Improving a minibinder against a DUF4145 domain-containing protein

The target was a DUF4145 domain-containing protein, possibly represented by just one of its domains. Its binding site was a largely hydrophobic surface built from beta strands, one of which offered a free backbone edge for pairing.

Target sequence: MNYINPVVKLNSFTCPYCNTLAQQIWHEATIRKHRSGDFMFEIGYSEMPTIDKIHISTCQACGEYHLWFNNSMIKPDSTGIPLPAQDMPEGIKLIYIEASEIFSKSPRASAALLRLALQHLCQHLGGDGKNINDDIGKMVKNGLDVRVQKSLDVVRITGNNAVHPGQLDIVDNSDIAARLFGLLNFIVEAMITQPKQIEAFFNELPQGAREAIEKRDA

Starting sequence of the 66-residue minibinder: MSERYSDEDIEKIVRALIAFLDAIQGKVSEGVTLRRVRNPDDGSIDHVDIDGPAYPNTKVRVLIRN

Co-folded model of the target and the binder:
Amino acid sequence: MNYINPVVKLNSFTCPYCNTLAQQIWHEATIRKHRSGDFMFEIGYSEMPTIDKIHISTCQACGEYHLWFNNSMIKPDSTGIPLPAQDMPEGIKLIYIEASEIFSKSPRASAALLRLALQHLCQHLGGDGKNINDDIGKMVKNGLDVRVQKSLDVVRITGNNAVHPGQLDIVDNSDIAARLFGLLNFIVEAMITQPKQIEAFFNELPQGAREAIEKRDA
Amino acid sequence: MSERYSDEDIEKIVRALIAFLDAIQGKVSEGVTLRRVRNPDDGSIDHVDIDGPAYPNTKVRVLIRN
Repeated sequence: MNYINPVVKLNSFTCPYCNTLAQQIWHEATIRKHRSGDFMFEIGYSEMPTIDKIHISTCQACGEYHLWFNNSMIKPDSTGIPLPAQDMPEGIKLIYIEASEIFSKSPRASAALLRLALQHLCQHLGGDGKNINDDIGKMVKNGLDVRVQKSLDVVRITGNNAVHPGQLDIVDNSDIAARLFGLLNFIVEAMITQPKQIEAFFNELPQGAREAIEKRDA
Repeated sequence: MSERYSDEDIEKIVRALIAFLDAIQGKVSEGVTLRRVRNPDDGSIDHVDIDGPAYPNTKVRVLIRN
């Protein structure tokens, strides 16, 4: 199905809560803070065209709202972070979710959690989990799409700390984390979901046919 | 035929603005009460006052303008 990344004031995008490409109803507000500490919000038209605008999009499929500040989605916290793949093992899914929840606050911590999740996923799939690059290389030799290896290579090259010591953590860790979210989901889809679906179709065959095939292959 | 916000729309927007305050100040949504002030002419909501532990003597007001 078509995925359209959420962008402020876009008429339709894939809702991060229900994962449906749906029409959005938009509202805007401005915020003023008085010296007394009072907050004043003004819903509706504002003469201030840019900074400190709040936008609210309501998904017409699920009814949930998304909160935008200065053109960035801040609720849900992790704009553009895909949901964890449905067949992701539960312990790995929890790490993925934690990484997505902290991504905006600490991309470095998010990237570290995602590397841990990838290590555990490799172990789940029969690797030793000690060298992720070697484990993924073996999976590619066994049929995993070579684009997985290329994605990992891009993450390693762009994450080279030797280029900008001291400032690299902020920029590189955001890029690394964003790519690792996609990589984890891709591996789960290719190595768990698709084989599971093929096995389900096989098990829908008549028992006699399944037993004949199993006897042949024994 | 003016484009007025429905009570349902206003409630959703106000809840979103409370969540915004949580995002920038933290924990402001706990114990929050909403006081709706209506325009006597047509019964529409004129503004919403937000009270809560984070704002014991400070007003948070949402003005509805079209």

All structures, and every gain, loss or tie in binding, were computed rather than measured.

In the starting model, binder helix 1 laid I13, A16, L17, F20, L21 and Q25 across the site. Binder strand 3 and the following loop formed backbone hydrogen bonds from K59, R61, L63 and R65 to target F39, F41 and I43. Each mutant was made from, and compared with, the best design so far, called the parent. Substitutions always refer to the binder.

1. F20Y/Q25H/L63K left predicted binding about the same, and the parent was kept. In the parent, F20 sat in a hydrophobic pocket of target I31, F41, I54, L67, F69 and I74, while Q25 rested on target F39 and L63 on target M40 and E42. The mutant could not be placed reliably, so what the new side chains did was unknown.

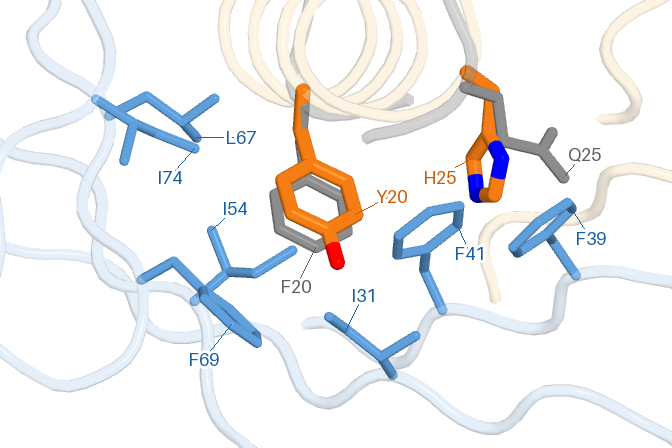
F20Y and Q25H near target F39, F41, I54 and F69, with old side chains in gray, new ones in orange and target residues in blue. Throughout, dashed lines are the polar contacts of just the one model drawn; the text follows the consensus of the predictions, so the two can differ.

2. With L17F/A19M/L21H, the modelled interface deteriorated, and the mutant was dropped. Binder L17 had packed against target F41, I43 and I54, and L21 against target F39 and F41, whereas A19 only grazed the surface. No dependable pose emerged, but a bulky ring at 17 or a polar one at 21 may have suited this nonpolar patch poorly.

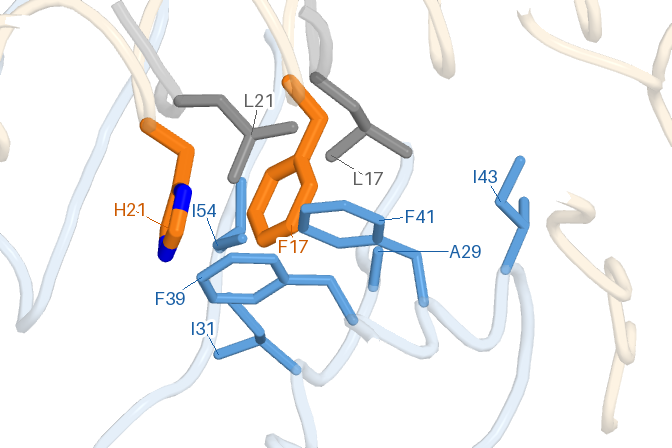
L17F and L21H, laid onto the parent's pose, beside target F39, F41, I43 and I54.

3. R15E/F20L/R65P made little difference to predicted binding and was not kept. Binder L20 retained target I54, L67 and F69 but no longer reached the rest of the pocket. Proline at 65, having neither a charge nor a backbone NH, lost the salt bridge to target E42 and the hydrogen bond to target I43. New contacts may have compensated, including binder E15 against target Y65 and a hydrogen bond from binder K12 to the backbone of target G63.

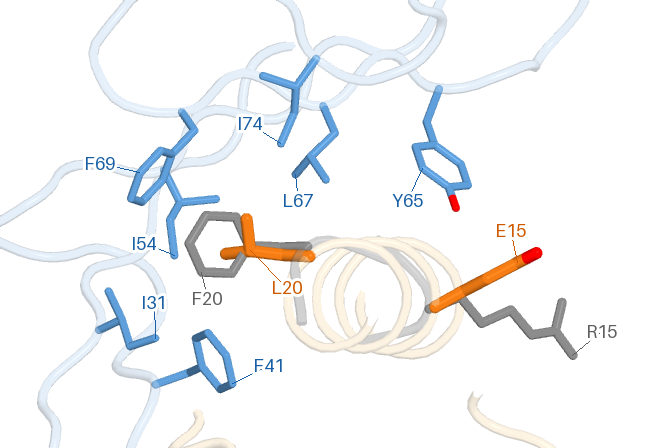
F20L and R15E with target I54, Y65, L67 and F69.

4. I18V/Q25M/I45V was predicted to bind more tightly and became the parent. Binder positions 18 and 45 had no lasting target contact before or after. M25 lay against target F39, as glutamine had, and binder L17 gained contact with target A29. Nonpolar methionine plausibly suited the aromatic ring better than an amide did, although its effect was not isolated.

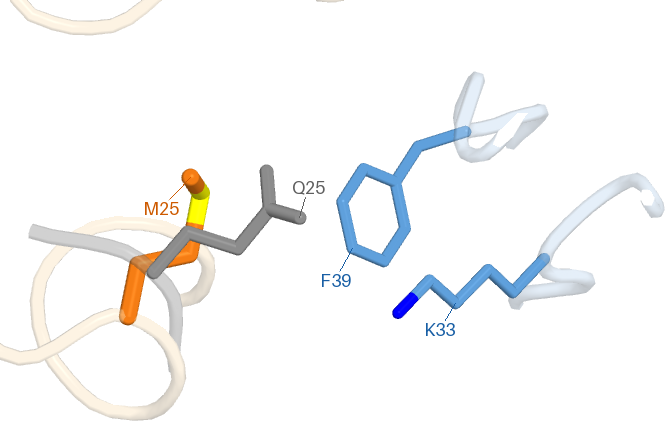
Q25M beside target K33 and F39.

5. F20L/K59R made the modelled interface deteriorate sharply and was discarded. In the parent, F20 filled the pocket, and K59 touched target D38 and paired with the backbone of target F39. The mutant's pose was uncertain. Because F20L had been tolerated in mutant 3, suspicion fell on K59R, though the leucine may have depended on its earlier companions.

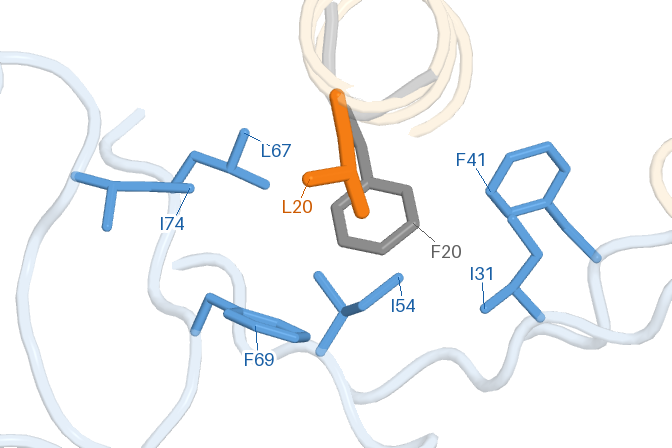
F20L among target I31, F41, I54, L67, F69 and I74.

6. R4K/K12I/R36K/G52S improved the modelled interface, and all four substitutions were carried forward. None of the old residues had touched the target consistently, and of the new ones only I12 brushed it, at target T58. Binder L17 meanwhile lost contact with target I43. These small shifts did not explain the gain.

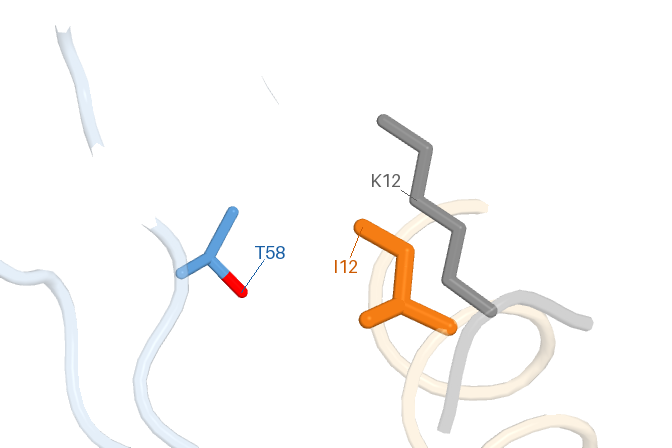
K12I beside target T58.

7. E3S/V14A gave tighter predicted binding and became the next parent. Neither position held a target contact before or after, but packing shifted elsewhere. Binder I13 and L17 picked up target I56, and binder T58 reached target D38, while binder L21, V60 and V62 lost target F41, F39 and I43, respectively. The effect may have been indirect, through the seating of the helix.

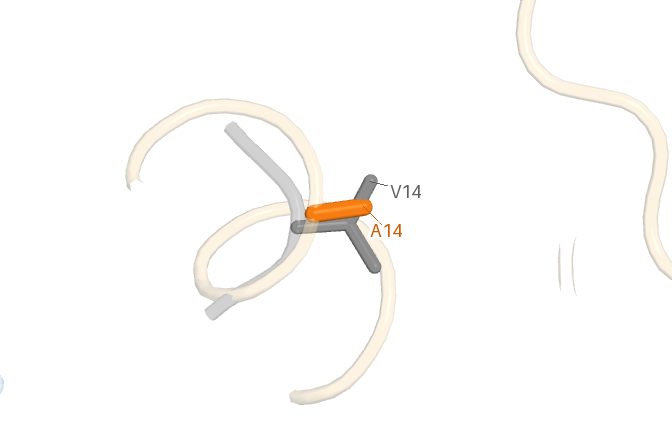
V14A, with the old binder laid onto the new pose and no target residue near enough to draw.

8. A16M/L17E/A23F/I64W was predicted to bind far more weakly and was rejected. Binder A16 had fitted against target I56 and Y65, L17 against target A29, F41, I54 and I56, and I64 against target I43; A23 had no regular partner. Without a trustworthy pose, the cause could only be inferred. Burying a glutamate among nonpolar groups is costly, and the larger side chains may have added crowding.

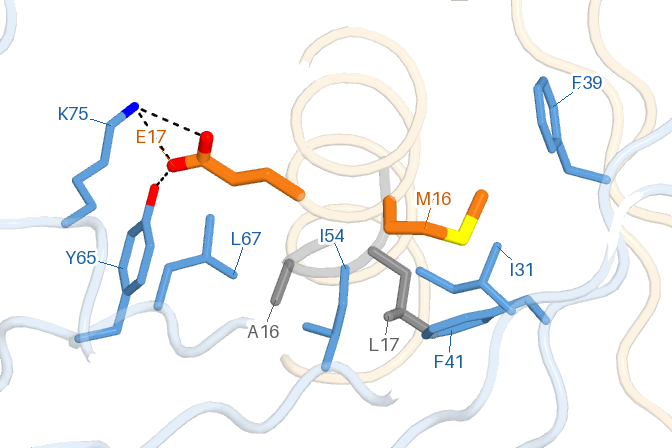
L17E and A16M near target F41, I54 and Y65.

9. S3E/Y5L/M25D caused a large deterioration of the modelled interface, so the parent stayed. Position 3 remained free of the target, and position 5 exchanged target I43 for H27. D25 lost the contact that methionine had made with target F39. A short, charged side chain is a poor partner for a phenyl ring, which probably contributed.

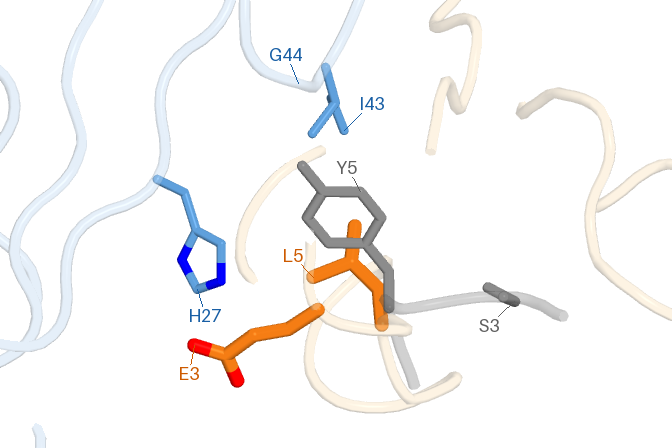
Y5L and S3E with target H27, I43 and G44.

10. For L21A/K59R/I64R, predicted binding was much weaker, and nothing was retained. Binder L21, K59 and I64 had rested on target F39, D38 and I43, respectively, and their replacements could not be located with confidence. Shortening L21 and charging position 64 may each have removed hydrophobic packing, while K59R again accompanied a large loss.

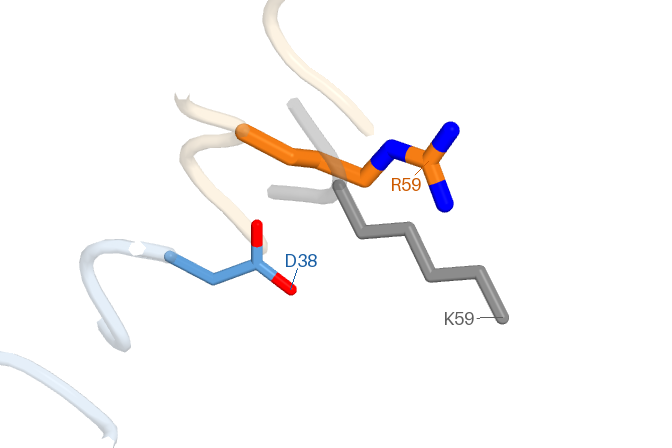
K59R beside target D38.

11. T58R/R61T roughly preserved predicted binding without displacing the parent. Binder R58 kept target F39 and traded D38 for G37, but came near the like charge of target K33. T61 gave up packing against target M40 yet kept the backbone bonds to target F39 and F41, suggesting that the backbone mattered more than the side chain there.

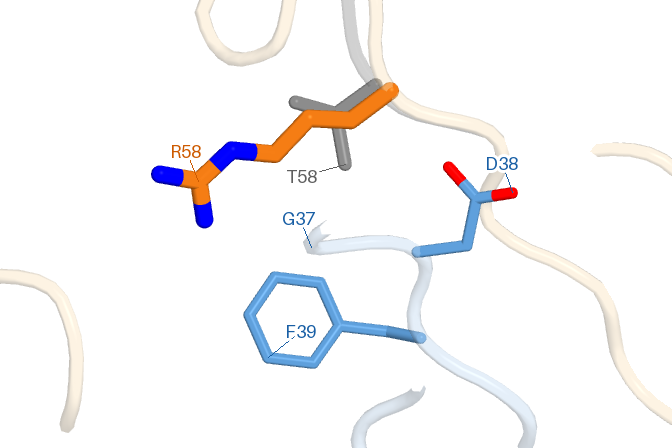
T58R with target G37, D38 and F39.

12. I13L/T58H was also about level with the parent in predicted binding and was set aside. Leucine met the same target residues as isoleucine, H27, I43 and I56, as might be expected from their similar size and chemistry. Binder H58 left target D38, lay against G37 and F39, and hydrogen-bonded to the G37 backbone, with no evident net benefit.

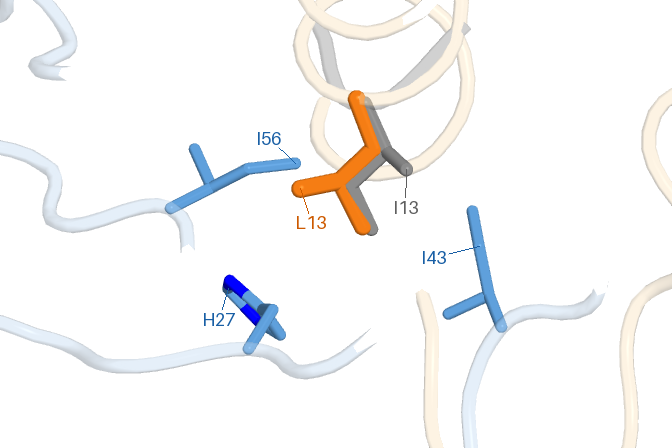
I13L among target H27, I43 and I56.

13. With F20I/T58H, the modelled interface deteriorated greatly, and the parent remained. H58 behaved as in mutant 12, which pointed to F20I as the likely cause. Isoleucine kept target I54, L67 and I74 but lost I31, F41 and F69. Since the equally small leucine had once been tolerated, isoleucine's branching next to the backbone may have mattered as well as its size.

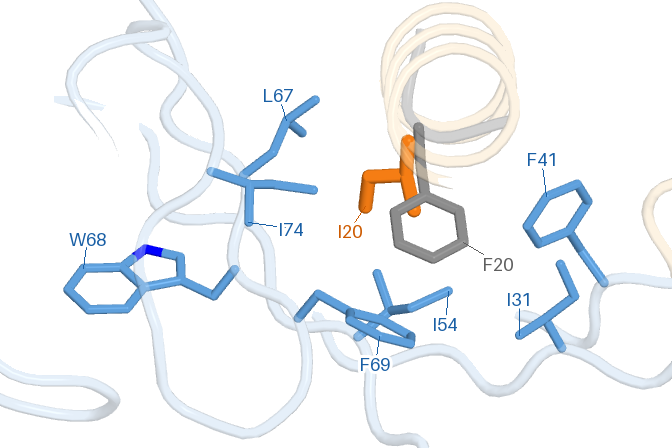
F20I amid target I31, F41, I54, L67, F69 and I74.

14. I13T/K59F was expected to bind far more weakly and was discarded. The model gave no reliable placement. Threonine would have offered less nonpolar surface to target H27, I43 and I56, and phenylalanine would have removed a positive charge beside target D38. Either could have been responsible.

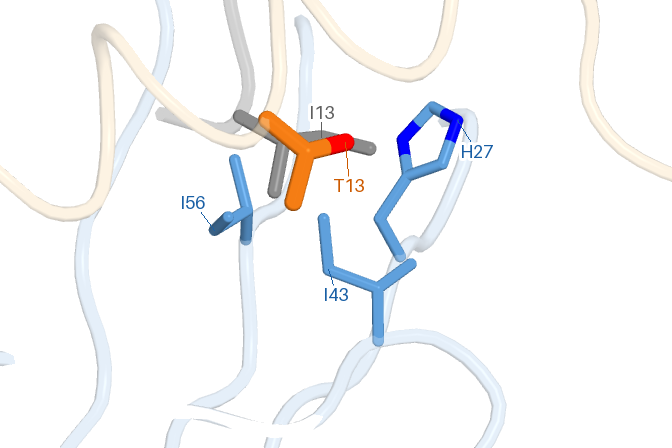
I13T with target H27, I43 and I56.

15. Y5I/I24L/M25D/L63R weakened predicted binding and was not carried forward. Position 5 moved from target I43 to H27, position 24 lost a glancing contact with target I31, and D25 again failed to hold target F39. Binder R63 preserved the strand pairing but lost leucine's packing against target M40 and E42. Several packing losses may have added up.

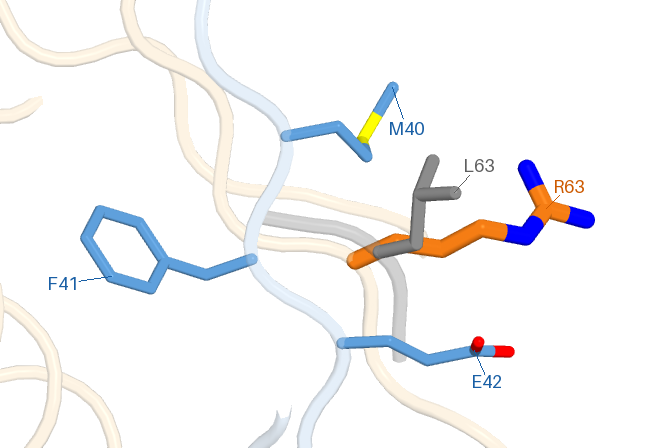
L63R beside target M40, F41 and E42.

16. A16L/L21W brought a steep fall in predicted binding and was rejected. Binder A16 had nestled against target I56 and Y65, and L21 against target F39. Both replacements were larger and may have kept the helix from settling, though the pose was too uncertain to confirm this.

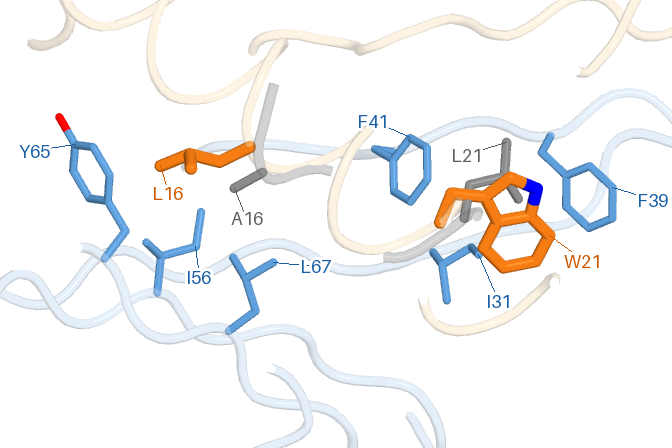
A16L and L21W near target F39, F41, I56 and Y65.

17. E11D/F20Y improved the modelled interface and was adopted. Position 11 had no persistent target contact in either form. Y20 kept phenylalanine's pocket contacts except target I74, added target L83 and hydrogen-bonded to target Q86. Binder I24 also gained target F39 and L83, while binder T58 lost its contacts. A ring that filled the pocket and offered a hydroxyl to a polar neighbor was the likeliest explanation. However, F20Y was never tested alone, and with other companions in mutant 1 it had brought no gain.

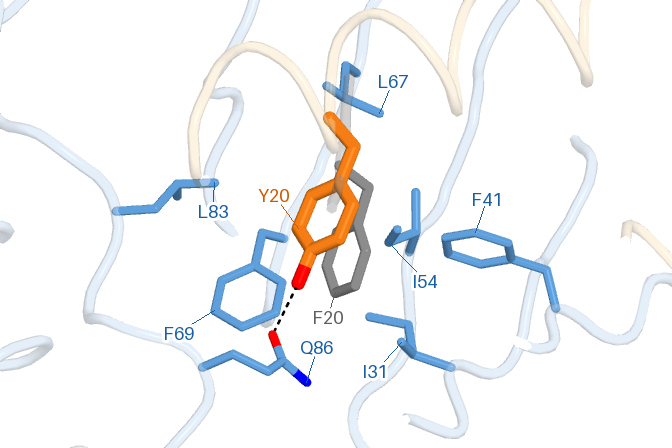
F20Y with target I31, F41, I54, F69, L83 and Q86.

Mutant 17 was the best design overall and was predicted to bind far more tightly than the starting design. It carried E3S/R4K/E11D/K12I/V14A/I18V/F20Y/Q25M/R36K/I45V/G52S, and its interface was modelled with confidence.

Final sequence: MSSKYSDEDIDIIARALVAYLDAIMGKVSEGVTLRKVRNPDDGSVDHVDIDSPAYPNTKVRVLIRN

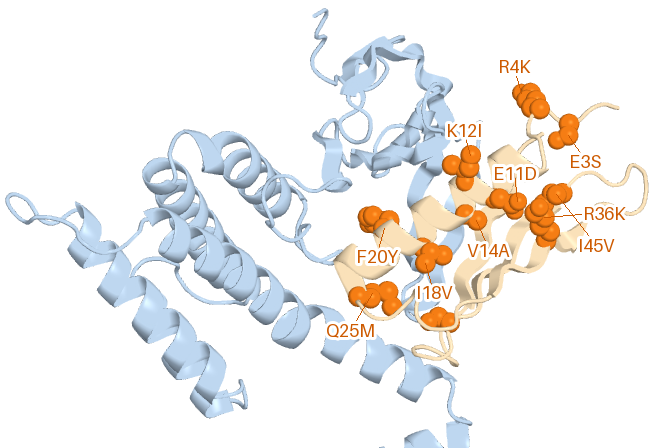
The final complex, with the target in pale blue, the binder in pale orange and side chains that differ from the start as orange spheres.

Against this target, the predictions favored a hydrophobic helix face beside a paired strand. Binder position 20 did best with an aromatic ring, particularly a tyrosine reaching target Q86, whereas leucine gave mixed results and isoleucine fared badly. Around it, the favored residues were isoleucine or leucine at 13, a small alanine at 16, leucines at 17 and 21, and methionine at 25 against target F39. Along the strand, binder 59, 61, 63 and 65 supplied backbone bonds to target F39, F41 and I43, with lysine at 59 and aliphatic side chains at 60 and 62 to 64 in the best design. Binder 58, 61 and 65 appeared more tolerant.

The predictions disfavored mutants with extra bulk at 16, a ring or charge at 17, replacements for L21 or K59, threonine at 13, aspartate at 25, or tryptophan or arginine at 64. Because these substitutions always came in groups, each was a warning sign rather than a proven cause.